A minibinder for a bacterial leucine-binding protein domain, swap by swap

One leucine sits at the heart of this site, on a strand of the target where a binder can pair with its backbone and lay a helix over its side chain. The target is a bacterial leucine-binding protein domain-containing protein, possibly just one domain of it, and the binder is a 71-residue miniprotein. All the structures and outcomes here come from computation, and none from experiment.

Target sequence: MCDELAESRASALLLLVGHPEPAVSIVRCVRRDQRLAGITIGAPAGQPEFPEWATLLGGDSAAIPFLRYLPERLGPLGVRVETALRERLAEAPSFVAFEGYDTVTVLAEALRTHGTDRARTAGSWPHVAVEGTRGRIQFTRTPGIGVWQWAWAPVQVVDRDPVHPDRFRILHEG

Starting binder: GKKKVAAIINSKDPKVVKAAKRKLKKFLKTADPKQSNTELFAEFQILMHRGELDDDDDDDDDDDVIVIPKN

The predicted pose of the binder on its target:
Amino acid sequence: MCDELAESRASALLLLVGHPEPAVSIVRCVRRDQRLAGITIGAPAGQPEFPEWATLLGGDSAAIPFLRYLPERLGPLGVRVETALRERLAEAPSFVAFEGYDTVTVLAEALRTHGTDRARTAGSWPHVAVEGTRGRIQFTRTPGIGVWQWAWAPVQVVDRDPVHPDRFRILHEG
Amino acid sequence: GKKKVAAIINSKDPKVVKAAKRKLKKFLKTADPKQSNTELFAEFQILMHRGELDDDDDDDDDDDVIVIPKN
Repeated sequence: MCDELAESRASALLLLVGHPEPAVSIVRCVRRDQRLAGITIGAPAGQPEFPEWATLLGGDSAAIPFLRYLPERLGPLGVRVETALRERLAEAPSFVAFEGYDTVTVLAEALRTHGTDRARTAGSWPHVAVEGTRGRIQFTRTPGIGVWQWAWAPVQVVDRDPVHPDRFRILHEG
Repeated sequence: GKKKVAAIINSKDPKVVKAAKRKLKKFLKTADPKQSNTELFAEFQILMHRGELDDDDDDDDDDDVIVIPKN
């Protein structure tokens, strides 16, 4: 694989693979190969955000851009929820934990405002909005499917800091 | 553009691999040639997340994008 990559003369490698494997093995292979020292590696969205990425890769985890689902800066609700989760988990919560909290918040608001009356729920759709742990939550219709999705979810493109791999450097805010 | 990008894709389905390759190729044609590869990947990932990349199925010319088998 690294021989093929070097022979291609590509300046960048996009990983669309799973974590921890084969992504960890591929990154290690590329980082050890002097022919590939200048290559930029892009990692799959969300997965390099987990602490296991830095644990398994050490220094090789750094300078690999990825899409982060948990913004570096949280508002007051997000900070309170993060603090409570750290105390219970004895570790930093993942973006999935914030999604779980936000799901309950959305459900509770829908029940408070609309109850079980489906006609009123449908007529009141533009008014269903809540402040979530990661920002304001409002829903939109996704073309081609009937699934409700959080509109304009806050995302960042980051990489892990080479000196402090538990920290993220913001490369782009969307 | 002159950027050459390799991709490793977790699928053996030729249609899935070909669609991903075409999206990346089309993105590279419109990308700012002054961007670093880091900025390029940042923009590509945001567009993929938002579903804003077209999949043009009429051309399989692939000289700017190379898919490397996962094996």

That leucine is the target's Leu14. The binder's first strand runs alongside it, making backbone hydrogen bonds from the target's Ser11 to Leu16. The binder's second helix covers Leu14 and continues across the target's Pro65, Leu67 and Val157. Each step changes the binder and is compared with the baseline, the best design up to that point.

The first step swaps alanine 7 to isoleucine, and the modelled interface improves. On the binder's pairing strand, alanine only grazes the target's Leu13 and Leu14, whereas isoleucine reaches the target's Leu16. A larger nonpolar side chain plausibly suits these leucines, and its branched shape is at home in a strand. This design becomes the baseline.

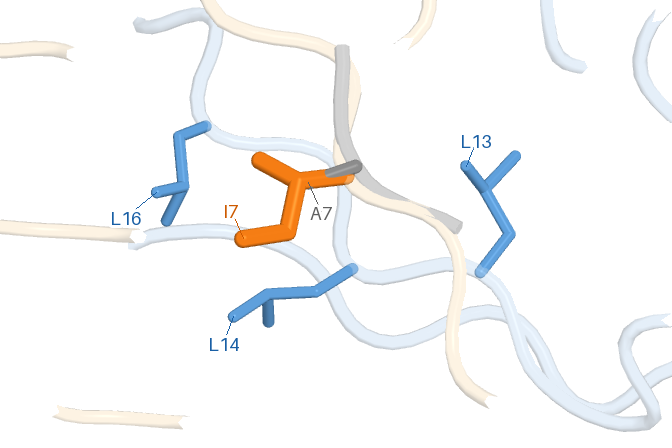
Alanine 7 to isoleucine beside the target's Leu13, Leu14 and Leu16, with the old side chain gray, the new one orange and target residues blue. Only one of the repeated predictions is pictured each time, with dashes for its possible hydrogen bonds; the text goes by what most predictions agree on, which may be fewer bonds.

Next come alanine 20 to glycine and arginine 50 to tyrosine, and predicted affinity is lower. In the binder's first helix, position 20 loses its faint contact with the target's Leu16. In the second, position 50 trades contact with the target's Gly174 for a hydrogen bond to the backbone of Ala153. Glycine tends to loosen helices, but either swap could be responsible, and neither is kept.

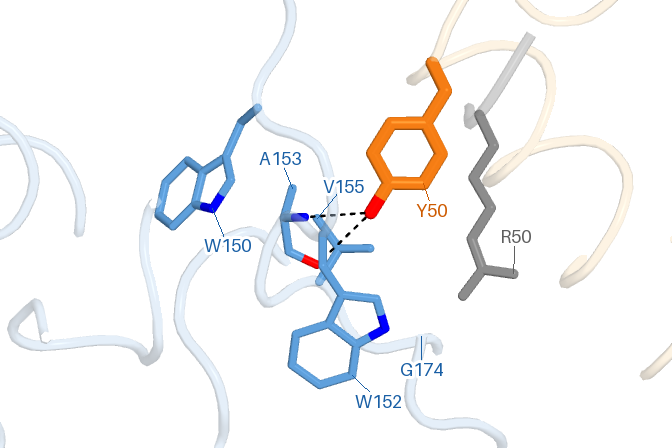
Arginine 50 to tyrosine, with the target's Trp150, Trp152, Ala153, Val155 and Gly174.

Swapping asparagine 10 to aspartate and glutamine 45 to isoleucine gives a predicted gain. Asp10, just past the binder's strand, keeps the same contacts with the target's Leu16 and Val17. On the helix, Gln45 hydrogen-bonds to the backbone of the target's Ala43 and Leu67, while Ile45 gives up those bonds to nestle among Pro44, Pro65, Leu67 and Val157. The binder's Met48 also meets the target's Pro44, and its Arg50 now bonds to the backbone of Gly174, although Ile7 slips away from Leu16. Better nonpolar packing is a reasonable explanation, but the swaps are not tested apart. Both enter the baseline.

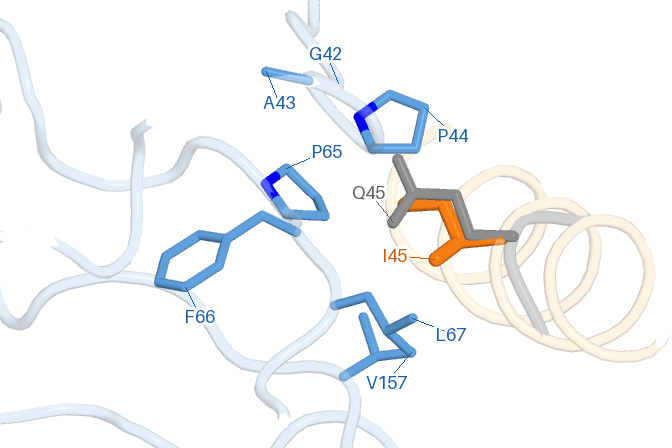
Glutamine 45 to isoleucine among the target's Ala43, Pro44, Pro65, Phe66, Leu67 and Val157.

With lysine 4 to alanine and histidine 49 to proline, the modelled interface deteriorates sharply. Ala4 keeps its backbone pairing with the target's Ser11 but loses lysine's hydrogen bond to the Ser8 backbone and its contact with Ala10. Pro49 still touches the target's Leu67 but no longer Val155, and the bond from neighbouring binder residue Arg50 disappears. Proline has no backbone hydrogen to donate and may distort the helix, so the damage could come from either swap. Both are dropped.

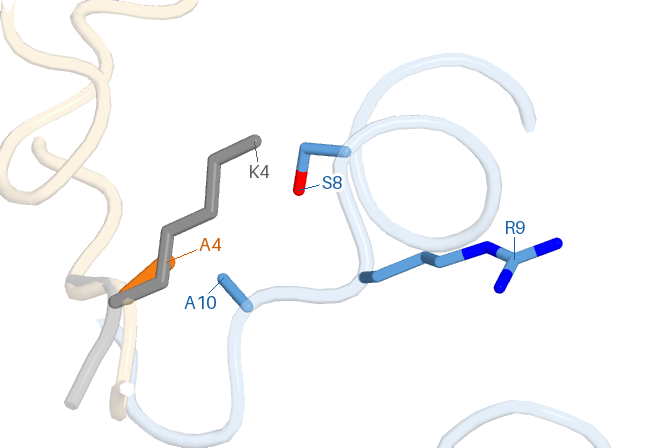
Lysine 4 to alanine near the target's Ser8, Arg9 and Ala10.

Isoleucine 8 to methionine, together with isoleucine 45 to tyrosine, leaves predicted affinity about the same. Met8 preserves the strand pairing and stays against the target's Met1, Leu15 and Ile26, but loses Leu13. Tyr45 adds the target's Leu14 and Phe66 and hydrogen-bonds to the backbone of Ala43 and Pro65. The effects may cancel, or both may be small. The baseline stands.

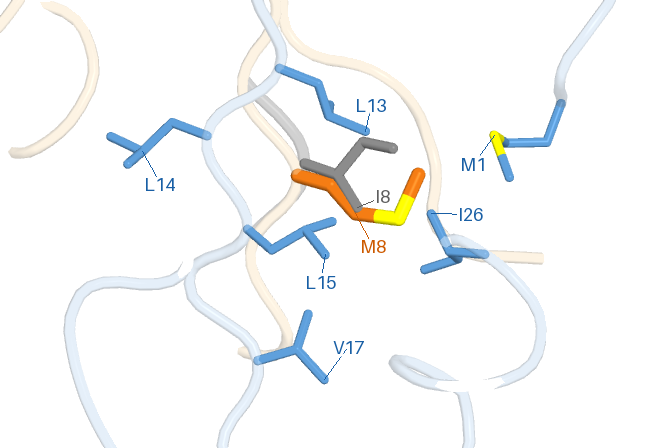
Isoleucine 8 to methionine among the target's Met1, Leu13, Leu15 and Ile26.

The next step, isoleucine 46 to methionine, makes no appreciable difference to the modelled interface. From its place on the binder's helix, isoleucine touches the target's Val157, while the longer methionine also reaches Val155, Gln156, His172 and Gly174. Meanwhile the binder's Arg50 loses its hydrogen bond. A wider reach need not mean a better fit, and Ile46 stays.

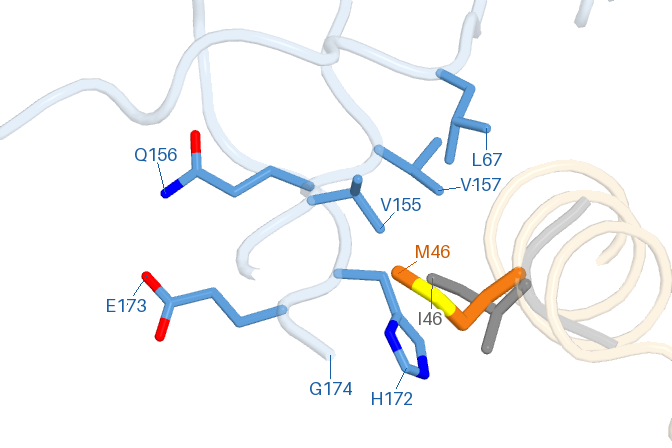
Isoleucine 46 to methionine, with the target's Val155, Gln156, Val157, His172 and Gly174.

Changing asparagine 37 to aspartate is expected to reduce affinity. This binder helix residue hydrogen-bonds to the target's Ser11, through both the serine's side chain and its backbone. Aspartate still lies against the target's Ala12 and Thr40, but those bonds vanish. The two side chains are nearly the same shape, so the likely cause is chemical: an amide can donate hydrogen bonds, while a carboxylate only accepts them and is costly to bury. Asn37 remains.

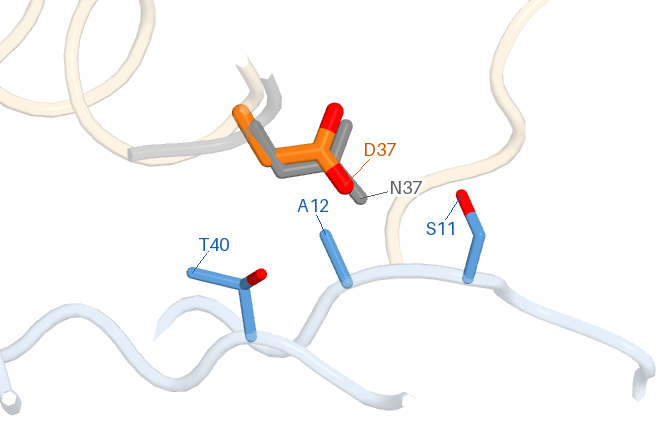
Asparagine 37 to aspartate beside the target's Ser11, Ala12 and Thr40.

Isoleucine 8 to phenylalanine with phenylalanine 41 to leucine yields neither a predicted gain nor a loss. Phe8 lets go of the target's Leu13 and picks up Val17 and Pro22. On the helix, Phe41 spans the target's Ala12 to Leu14, Thr40 to Gly42, and Pro65, whereas Leu41 holds only Ala12 and Thr40. New contacts elsewhere, including the binder's Ile7 with the target's Leu16, may compensate. The baseline is unchanged.

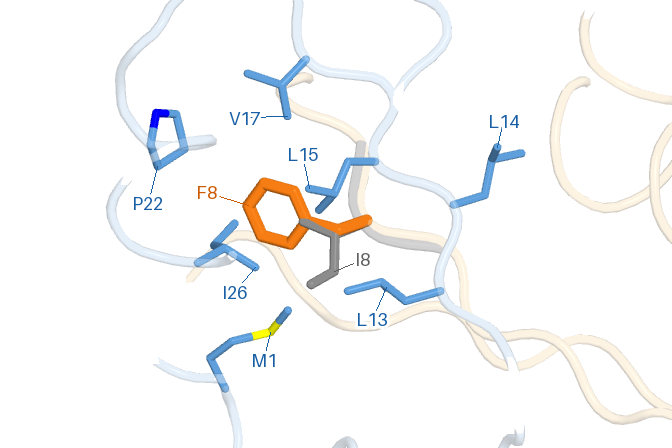
Isoleucine 8 to phenylalanine among the target's Met1, Leu13, Leu15, Val17, Pro22 and Ile26.

When the swap is lysine 4 to arginine, predicted affinity holds steady. Arginine reproduces lysine's hydrogen bond to the target's Ser8 backbone, its contact with Ala10 and its pairing with Ser11. Either long, positively charged side chain seems able to serve this binder loop, and Lys4 is retained.

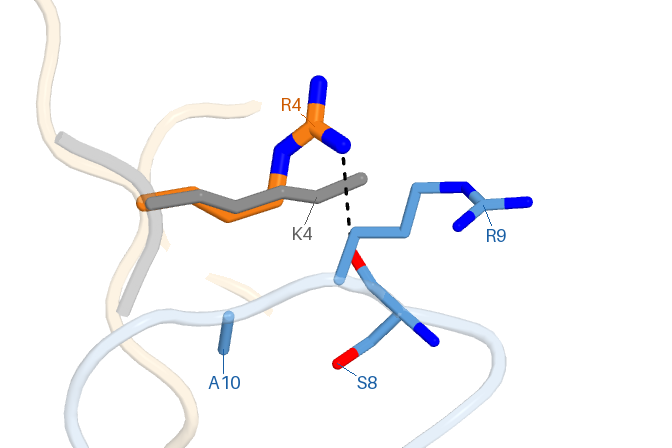
Lysine 4 to arginine near the target's Ser8, Arg9 and Ala10.

The pairing of phenylalanine 41 to leucine with isoleucine 66 to lysine leaves the modelled interface much as it was. Leu41 again touches only the target's Ala12 and Thr40, and the binder's Ile7 again finds Leu16. On the binder's second strand, Lys66 rests against the target's Ser8 as isoleucine does. The contacts do not fully explain why shrinking position 41 costs so little. Neither swap is adopted.

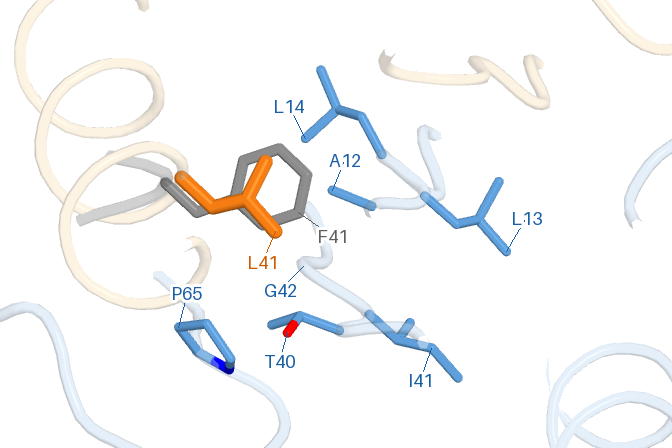
Phenylalanine 41 to leucine, with the target's Ala12, Leu14, Thr40, Gly42 and Pro65.

Arginine 50 to serine brings a predicted loss. The short serine gives up the hydrogen bond to the target's Gly174 backbone and merely brushes Thr142. That bond also disappears in the Met46 design with no net penalty, so arginine's length, charge or better fit to a helix may matter as well. The baseline keeps Arg50.

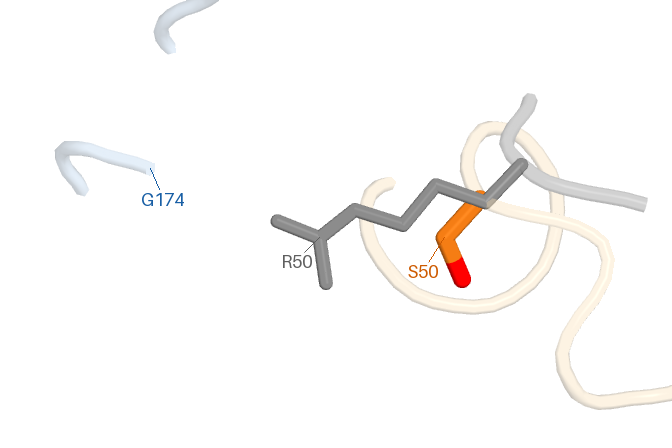
Arginine 50 to serine near the target's Gly174.

After isoleucine 9 to valine and arginine 50 to isoleucine, the modelled interface deteriorates. Val9, on the binder's strand, maintains contact with the target's Leu16, while Ile50 loses Gly174 and finds no lasting partner. This fits the other replacements of Arg50, though the smaller valine could contribute. Both swaps are discarded.

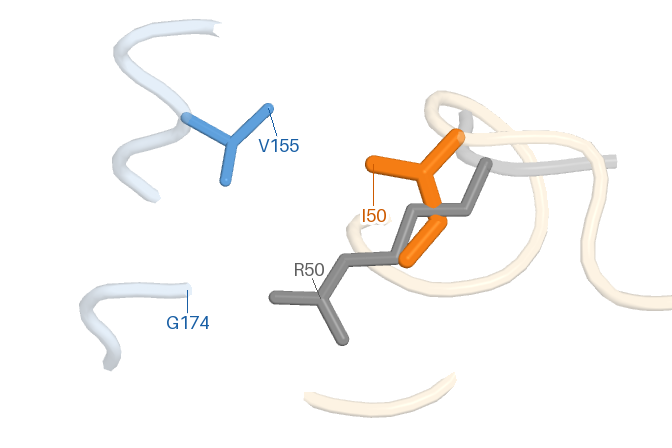
Arginine 50 to isoleucine, with the target's Val155 and Gly174.

Predicted affinity is lower with valine 5 to tryptophan and isoleucine 8 to methionine. For all its bulk, Trp5 touches only the target's Ala12, just as valine does, and Met8 trades the target's Leu13 for Val17. The binder's helix also loses contacts with the target's Ile41, Pro65 and Leu171. Replacing two branched strand residues may shift how the binder sits, and the baseline stays as it is.

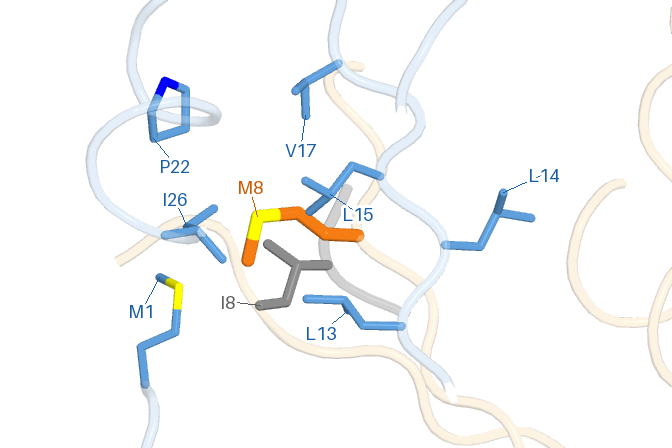
Isoleucine 8 to methionine, with the target's Met1, Leu13, Leu15, Val17 and Ile26.

A step combining phenylalanine 41 to tryptophan and glycine 51 to isoleucine produces a large predicted loss. The model can no longer place the binder with confidence, so no new contacts can be described. Tryptophan may be too big for the space by the target's Leu14 and Gly42. Alternatively, the binder's loop may need the flexibility of Gly51, which only skims the target's Ile145. Neither swap goes forward.

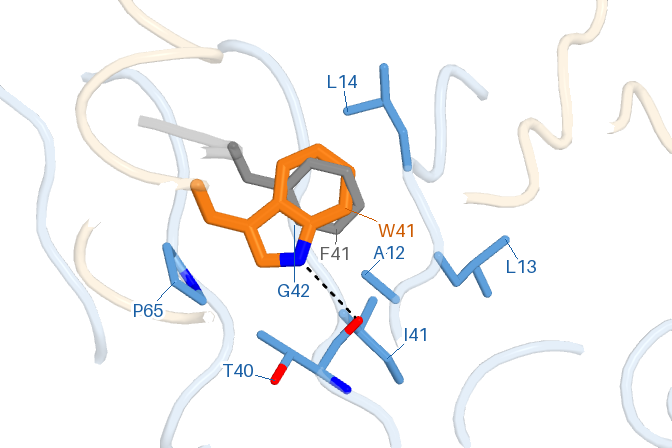
Phenylalanine 41 to tryptophan, with the target's Ala12, Leu14, Thr40, Gly42 and Pro65.

Swapping isoleucine 7 to methionine and isoleucine 45 to phenylalanine is expected to enhance affinity. Ile7 makes only glancing contacts in the current baseline, but Met7 settles against the target's Leu14 and Leu16. Phe45 keeps the target's Pro44, Pro65, Leu67 and Val157 and adds Leu14, Gly42 and Phe66. Strand and helix thus both close in on Leu14, probably burying more nonpolar surface. Tyrosine at 45 brought no gain with a different partner swap, so the credit cannot go to an aromatic ring alone. The pair joins the baseline.

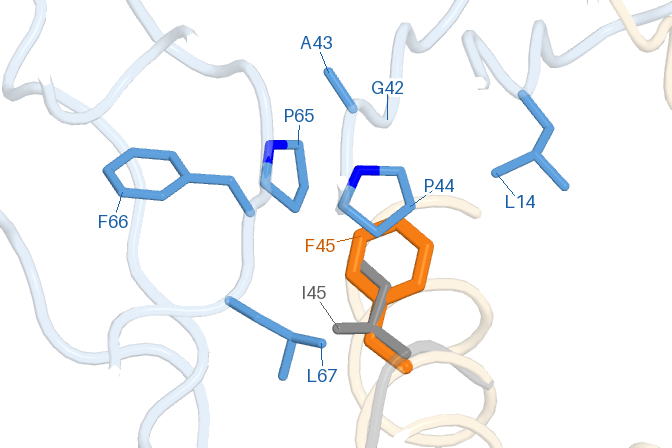
Isoleucine 45 to phenylalanine among the target's Leu14, Gly42, Pro44, Pro65, Phe66 and Leu67.

With glutamate 43 to leucine and isoleucine 46 to methionine, predicted affinity is essentially unchanged. Binder position 43 has no lasting contact with the target in either form. Met46 keeps the target's His172 and exchanges Val157 for Val155 and Gly174, again with no evident benefit. The baseline is retained.

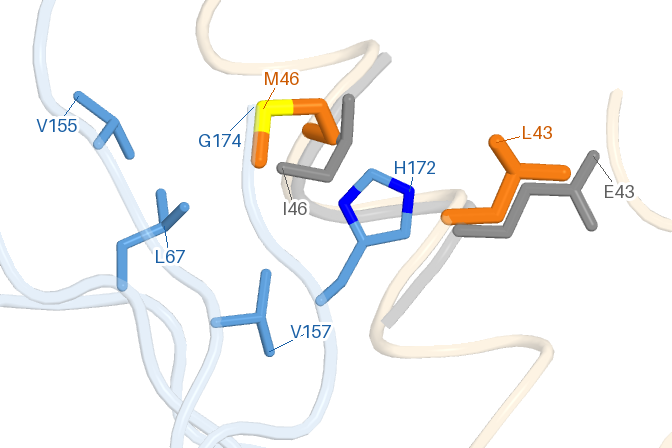
Isoleucine 46 to methionine and glutamate 43 to leucine, with the target's Val155, Val157, His172 and Gly174.

The modelled interface deteriorates on swapping asparagine 37 to tyrosine and phenylalanine 41 to valine. Tyr37 leans on the target's Ser11 but forms no hydrogen bonds with it, and Val41 reaches only the target's Leu14 and Pro65. The binder's Met7 also loses the target's Leu14. The missing bonds echo the aspartate result at 37, though valine may also be too small at 41. Both are set aside.

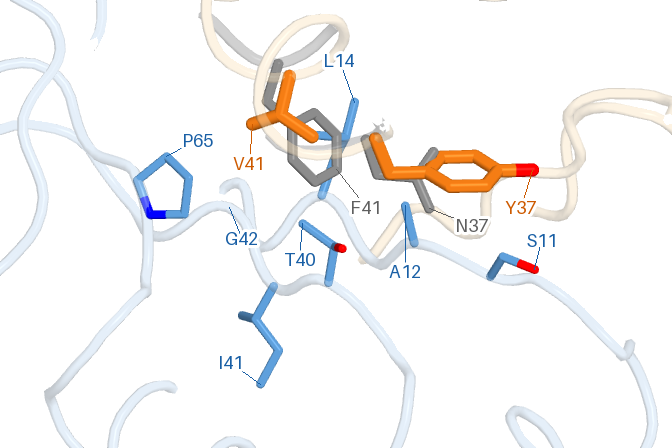
Phenylalanine 41 to valine and asparagine 37 to tyrosine, with the target's Ser11, Ala12, Leu14, Thr40 and Pro65.

Isoleucine 8 to leucine plus isoleucine 68 to proline results in a predicted loss. Leu8 keeps the backbone pairing but exchanges the target's Leu13 for Val17. In the binder's tail, Ile68 lies against Glu4 and Leu5 on a target helix, whereas Pro68 touches only the target's Met1. Either change might weaken the packing on this side, and neither is kept.

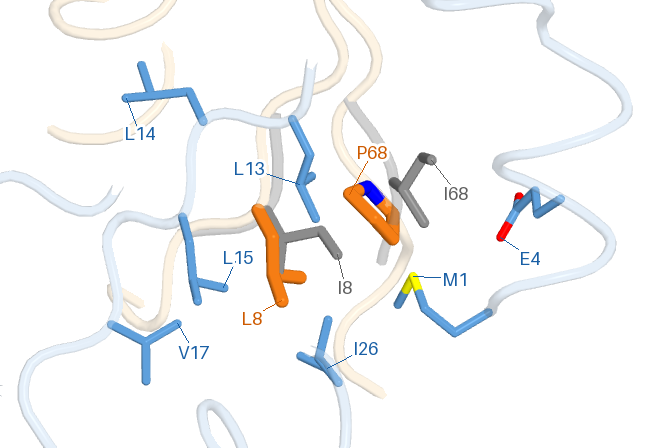
Isoleucine 8 to leucine and isoleucine 68 to proline, with the target's Met1, Glu4, Leu13, Leu15, Val17 and Ile26.

The best design overall carries Met7, Asp10 and Phe45. Its modelled interface is far better than the starting one and is predicted with confidence. In this model, Asp10 also hydrogen-bonds to the backbone of the target's Gly18.

Final binder: GKKKVAMIIDSKDPKVVKAAKRKLKKFLKTADPKQSNTELFAEFFILMHRGELDDDDDDDDDDDVIVIPKN

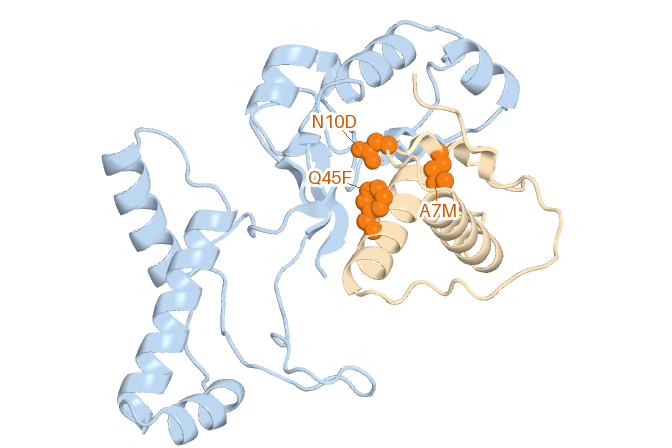
The whole final complex, with the target pale blue, the binder pale orange and the side chains that differ from the start shown as orange spheres.

For this target, the predictions favor a binder strand paired along the target's Ser11 to Leu16, with nonpolar side chains on both faces. Binder position 7 benefits from something larger than alanine that can reach the target's leucines. At position 8, no replacement tried beats isoleucine, and all lose contact with the target's Leu13. Position 4 accepts lysine or arginine to bond to the target's Ser8 backbone.

On the binder's helix, the predictions favor asparagine at 37 for its bonds to the target's Ser11, phenylalanine or leucine at 41, and a hydrophobic residue at 45 between the target's Leu14, Pro44 and Leu67. The best combination pairs Phe45 with Met7. Arginine is worth keeping at 50, even though it has no steady target contact in the final model.

The clearest swaps to avoid are aspartate at 37 and serine at 50, each a predicted loss by itself. Tryptophan at 5 or 41, proline at 49 or 68, and replacements of Lys4 with alanine or Gly51 with isoleucine deserve caution, though each is tested only alongside another swap.